Mutating a nanobody against a folate pathway pyrophosphokinase

The target was 2-amino-4-hydroxy-6-hydroxymethyldihydropteridine pyrophosphokinase, an enzyme of folate biosynthesis. The site combined a short strand and its flanking loops with a neighbouring helical surface and the C-terminal tail. The binder was a 122-residue nanobody. All structures and binding effects described here were computed, and none was measured in a lab.

Target sequence, possibly one domain of the enzyme: MAFVSIYFSLGSNLGNREKNIEEALRRMDEAFEGHYTALSRLIETKPMGFSGGKFLNAVALYRTFRPDTSAEEAATEVLRKIKAIERSMGRTDPPEYDGSGNRIYHSRIIDIDILFYGTDRIDIPDLTIPHKDIENRPFVMIPLLEVAKPSLKTAFPEYFSSK

Starting nanobody sequence: QVQLAESGGGLVQAGGSLRLSCAASGRTSSLAAMGWFRQAPGKERDFVAGILVDEGATYYADSVKGRFTITRDNYKNTLYLQMDSLKPEDTAVYYCKGFELDRSTGIGTDVWGQGTLVTVSS

Numbering runs sequentially along each chain and follows no antibody scheme. At the start, the nanobody's CDR3 lay along the target strand I43 to T45 and reached the target's P138 and I142. CDR2 met the target's E135, M141, L145 and Y159, while A33 in CDR1 and the framework residues F47 and W112 touched the target's P138, N136 and M48, respectively. Each design was made by mutating the best nanobody so far, the incumbent, and was compared with it.

The first design carried G106N in CDR3, and the predicted consequence was much stronger binding. The glycine had made a backbone-to-backbone hydrogen bond with the target's E44. Asparagine kept that bond and added one to the target's R41. Its amide is a small, neutral partner for an arginine, so the gain plausibly came from adding a polar contact without disturbing the backbone pairing. G106N became the incumbent.

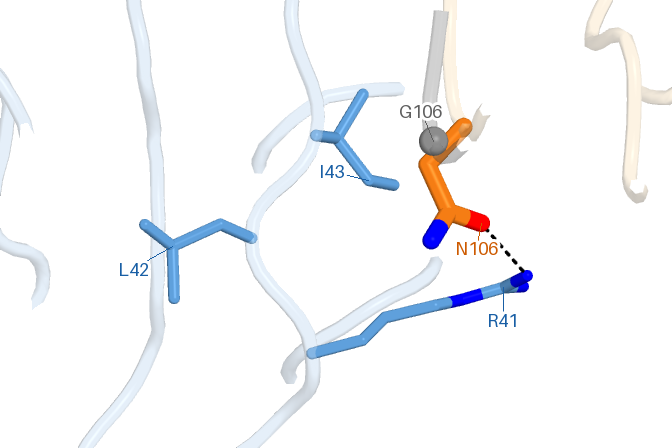
G106N near the target's R41, L42 and I43, with the old side chain in gray, the new one in orange and target residues in blue. Dashes in these pictures mark polar contacts in a single prediction; a bond that most other predictions lack is treated as absent in the text.

Next door, the I107Y variant was predicted to bind more weakly than the incumbent. Isoleucine had only grazed the target's E44, whereas tyrosine rested against both E44 and K54. The added contact does not explain the loss, though a ring between charged, water-loving side chains may have gained too little to pay for its bulk. I107 stayed.

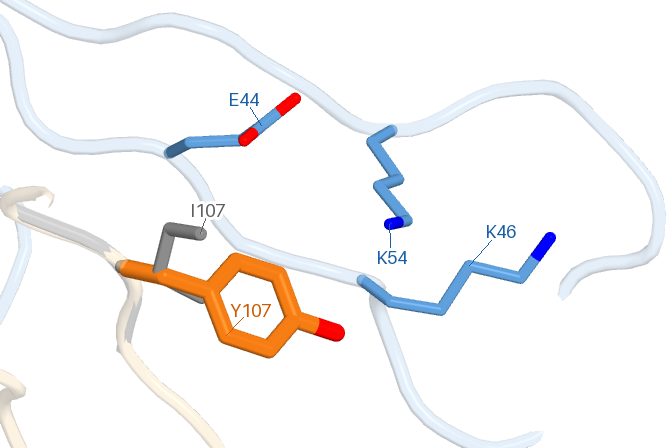
I107Y with the target's E44, K46 and K54.

With E55D installed in CDR2, the nanobody was modelled as a roughly equivalent binder. In the incumbent, E55 lay against the target's L145 and its backbone formed a hydrogen bond to the target's S162. Aspartate, with the same charge and one carbon fewer, kept the L145 contact but lost the bond, which apparently counted for little. The incumbent was unchanged.

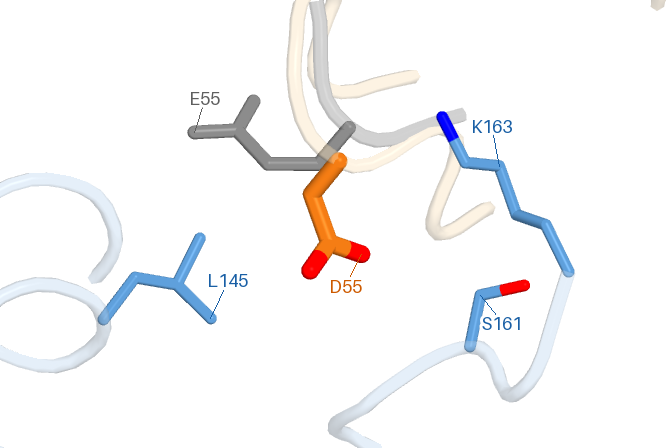
E55D with the target's L145, S161 and K163.

As far as predicted binding went, T58R in CDR2 was about neutral. Threonine had made only light contact with E158, S161 and K163 at the target's C-terminal end. The longer arginine hydrogen bonded to the backbone of S162 and leaned on K163. Tying down a flexible side chain beside another positive charge may have cost as much as it earned, and the mutation was not kept.

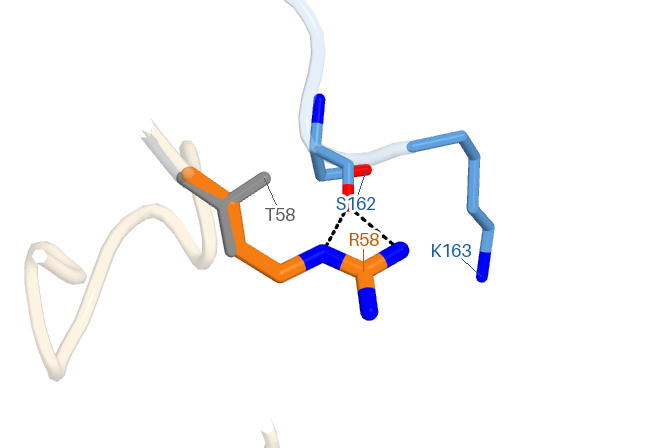
T58R with the target's S162 and K163.

For A57T in CDR2 together with L101D in CDR3, the computed change in binding was a large decrease. A57 had brushed the target's Y159, S161 and S162, and L101 had sat against the target's I43 and I142. The double mutant could not be placed reliably, so there were no new contacts to read. Putting a carboxylate between two isoleucines is the obvious suspect, since it would shed water without finding a partner, but neither mutation was tested alone. Both were dropped.

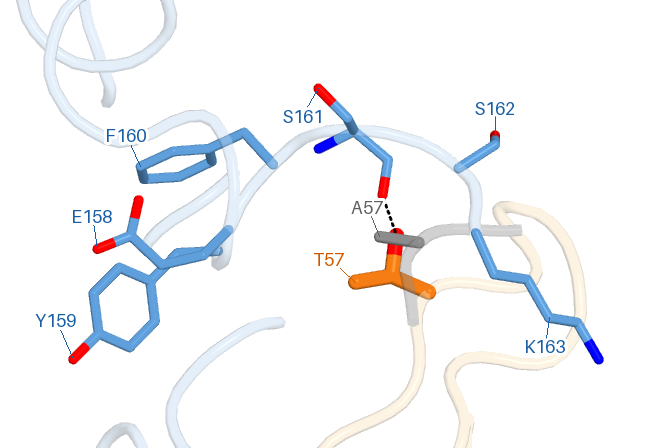
A57T with the target's E158, Y159, F160, S161, S162 and K163.

Back at position 58, T58Q left predicted binding essentially where it was. Glutamine skimmed the same target residues as threonine, E158, S161 and K163, and elsewhere the nanobody's F47 lost a contact with the target's E135. Taken with the arginine result, this suggested a peripheral position that accepts various polar side chains without profiting from them. T58 was retained.

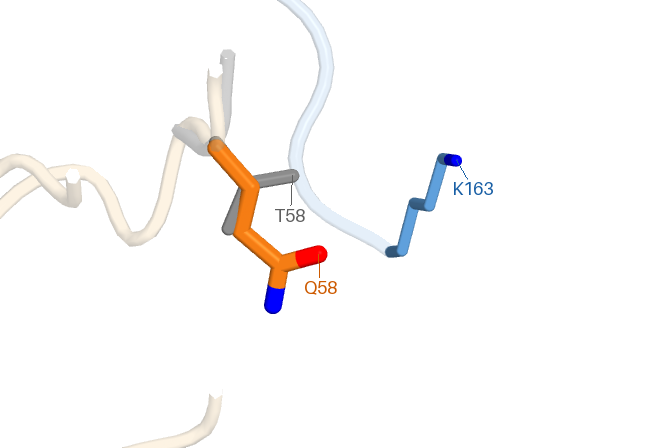
T58Q beside the target's K163.

In CDR1, the A32Y variant had far weaker predicted binding than the incumbent. Alanine had just reached the target's I142, and with tyrosine no trustworthy binding arrangement emerged. Although an aromatic ring can suit an isoleucine, there may have been no room for one beside the CDR3 residues already covering I142. The alanine stayed.

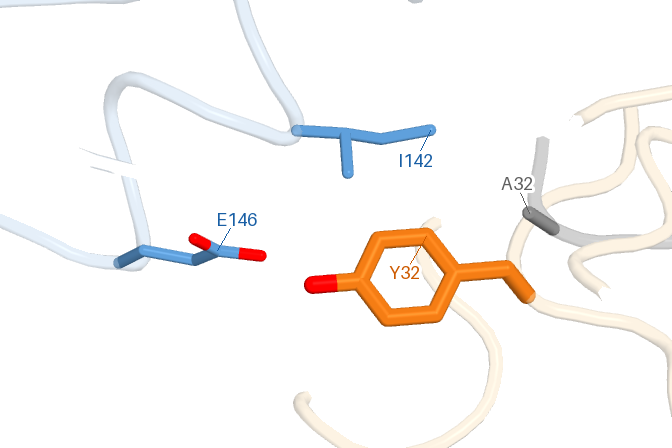
A32Y with the target's I142 and E146.

With Y59A in CDR2, the nanobody came out as a far inferior binder in the prediction. Tyrosine had lain across the target's E135, M141 and Y159 and hydrogen bonded to the backbone of Y159. Alanine kept only the E135 contact, and a new one between the nanobody's T58 and the target's K163 did not compensate. The ring offered a broad surface and the hydroxyl a polar anchor, so losing them probably explains the drop, though their shares cannot be separated. Y59 was kept.

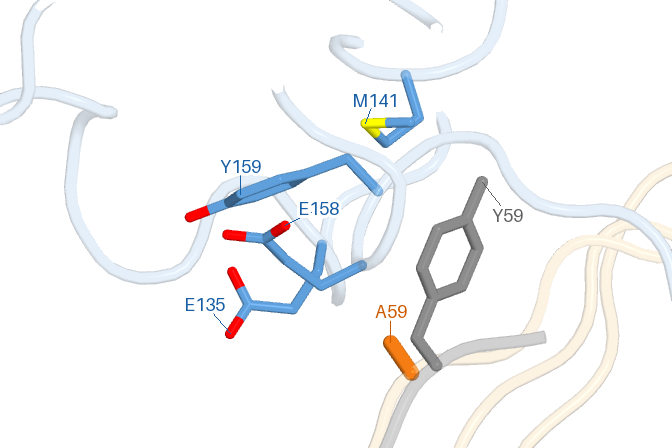
Y59A with the target's E135, M141, E158 and Y159.

Combining A57H in CDR2 with F99Y in CDR3 was detrimental to predicted binding. Where alanine had hardly touched the target, histidine met L145, F160 and S161 and hydrogen bonded to the backbone of F160, S161 and S162. Tyrosine preserved the phenylalanine's contacts with the target's T45, P138 and I142 and added a hydrogen bond to T45. The nanobody's N106 also settled against the target's R41, while its F47 left the target's E135. These mostly richer contacts do not account for the result. Burying polar groups may have cost more than the bonds returned, but the blame cannot be assigned to either mutation, and neither was carried forward.

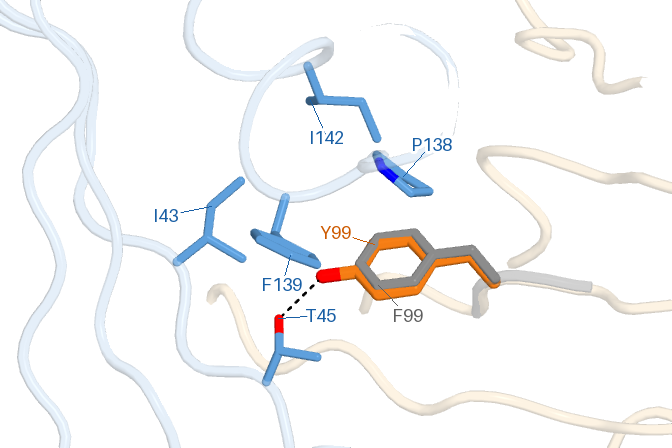
F99Y with the target's I43, T45, P138, F139 and I142.

The computed effect of G108R in CDR3 was a steep fall in binding. Like N106, G108 had paired its backbone with that of the target's E44. The arginine variant gave no dependable model of the complex. A backbone held this close to the target may leave no space for a side chain, and the glycine remained.

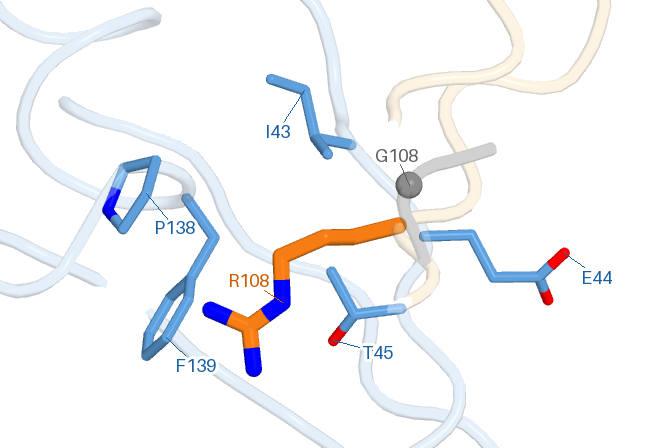
G108R laid onto the earlier design's pose, with the target's I43, E44, T45, P138 and F139.

The predicted consequence of A32W was greatly weakened binding. Tryptophan made fuller contact with the target's I142 than alanine had, but the nanobody's L101 came away from the target's I43. A bulky residue here seemed to interfere with CDR3 seating, which would fit the tyrosine result too. A32 again stayed.

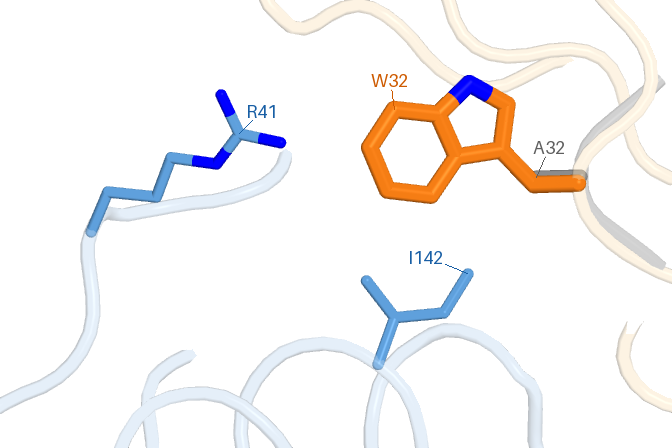
A32W with the target's R41 and I142.

The G108S variant was expected to bind much more weakly than the incumbent. Serine kept the backbone pairing with the target's E44, added a backbone bond with K46, and formed further hydrogen bonds to the E44 backbone and to T45. Meanwhile the nanobody's F99 lost contact with the target's T45. Even this small side chain may have crowded the phenylalanine or strained the loop, outweighing the new bonds. It was not adopted.

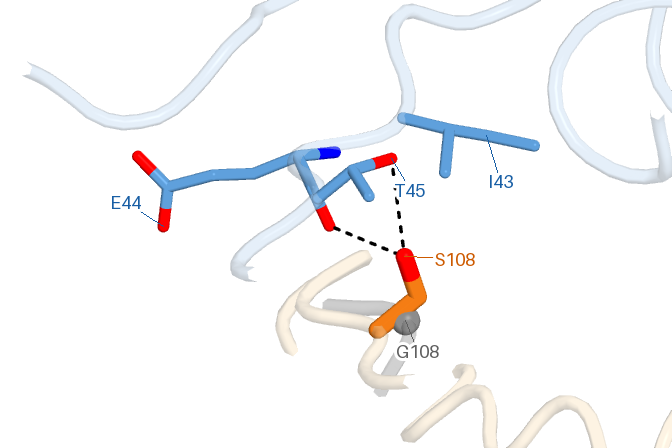
G108S with the target's I43, E44 and T45.

With G108Q in place, the nanobody was again predicted to be a far poorer binder. Glycine's pairing with the target's E44 gave way to a complex too uncertain to interpret. Since charged, neutral, long and short replacements had all fared badly, the likeliest requirement was glycine's lack of a side chain or its unusual backbone freedom. G108 stayed.

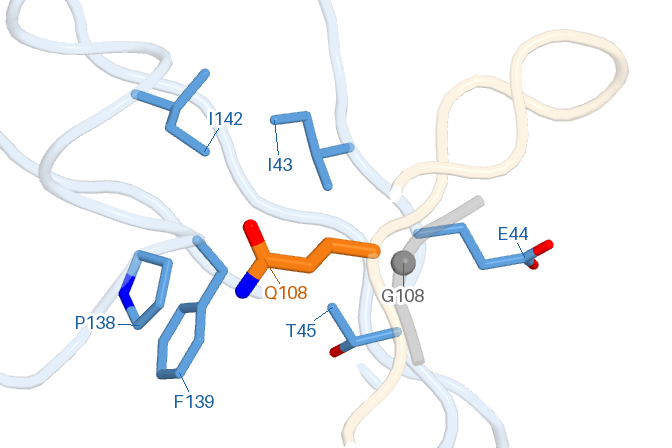
G108Q laid onto the earlier design's pose, with the target's I43, E44, T45, P138, F139 and I142.

For modelled binding, F99I in CDR3 was severely detrimental. Phenylalanine had spanned the target's T45, P138 and I142, bridging strand and helix, and the isoleucine variant found no convincing position on the target. Hydrophobicity alone was apparently insufficient, perhaps because a shorter, branched side chain cannot fill the space of a flat ring. F99 was retained.

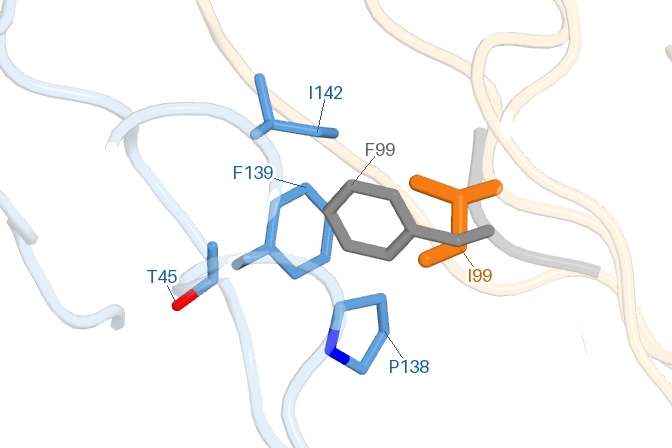
F99I with the target's T45, P138, F139 and I142.

For L101Y, the predicted change in binding was a decrease. Tyrosine touched the same target residues as leucine, I43 and I142. In addition, the nanobody's F99 reached the target's I43, and the backbone of its R103 hydrogen bonded to the target's R41. Nothing in those contacts explains the decline. A compact aliphatic residue may simply fit the isoleucines better, which would also agree with the earlier design containing L101D. Leucine stayed.

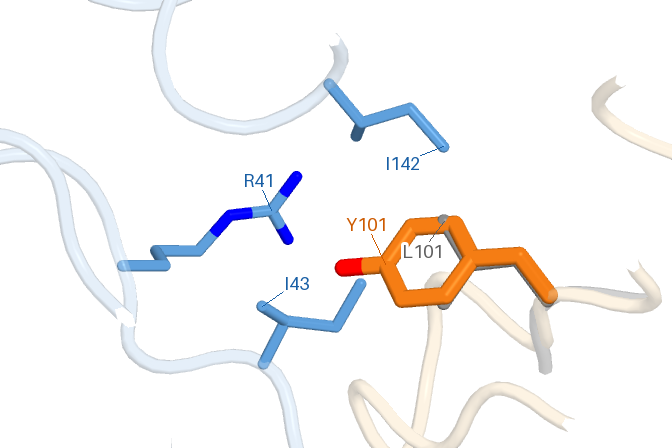
L101Y with the target's R41, I43 and I142.

Making L52F and A57P together in CDR2 strengthened predicted binding, and the nanobody shifted on the target. Leucine had touched the target's L145, whereas phenylalanine lay on P138 and M141. Proline exchanged alanine's glancing contacts for firmer ones with the target's E135, M141 and Y159. The nanobody's I51 now met the target's K163, its D54 paired backbones with K163, and its E55 formed a salt bridge with the target's K153. In return, the nanobody's A33, F47 and Y59 gave up contacts with the target's P138, E135 and M141, respectively. Both new rings suit a largely nonpolar patch, and proline may have stiffened the loop, but neither can be credited alone. This design became the incumbent.

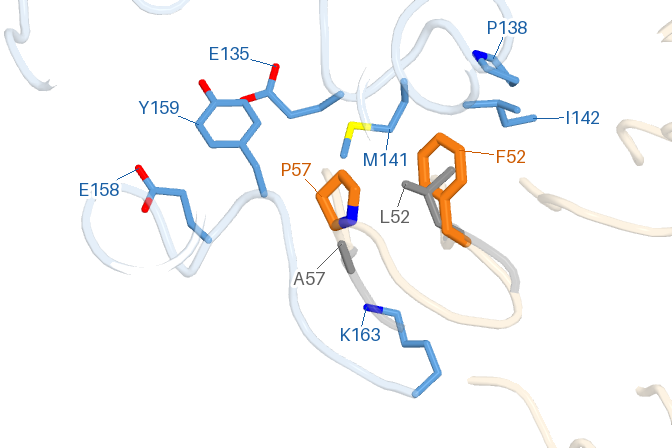
A57P and L52F, with the old binder laid onto the new pose, near the target's E135, P138, M141, I142, E158, Y159 and K163.

The best design overall therefore carried L52F, A57P and G106N. It had a confidently modelled interface and was predicted to bind far better than the starting nanobody.

Its sequence: QVQLAESGGGLVQAGGSLRLSCAASGRTSSLAAMGWFRQAPGKERDFVAGIFVDEGPTYYADSVKGRFTITRDNYKNTLYLQMDSLKPEDTAVYYCKGFELDRSTNIGTDVWGQGTLVTVSS

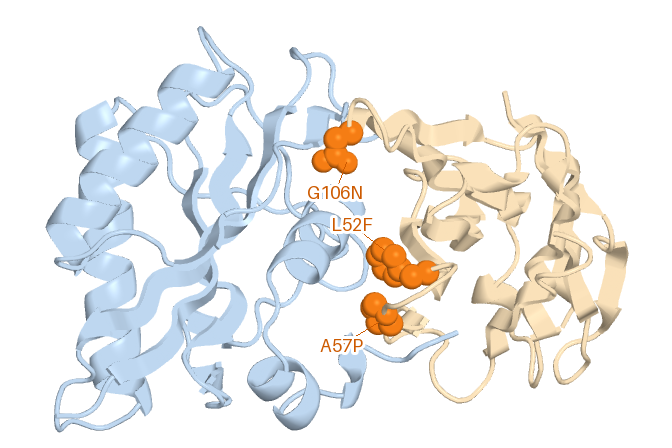
The whole final complex, with the target in pale blue, the nanobody in pale orange and side chains differing from the start as orange spheres.

For this target, the predictions favored a CDR3 whose backbone paired with the target's E44, with asparagine at nanobody position 106 beside the target's R41 and glycine at 108. They favored phenylalanine at 99 and leucine at 101 to cover the target's I43, T45, P138 and I142. In CDR2, they favored F52 and P57 as a pair over the target's P138, M141 and Y159, with tyrosine kept at 59 beside the target's E135. Positions 55 and 58 tolerated the polar swaps tried, although that was before the shift brought E55 to the target's K153.

The predictions argued against large aromatics at nanobody position 32, side chains at 108, tyrosine at 101 or 107, loss of the ring at 59 or 99, and probably a charge at 101. Extra hydrogen bonds were an unreliable guide to predicted binding, and appeared worthwhile only when the backbone pairing and hydrophobic fit survived.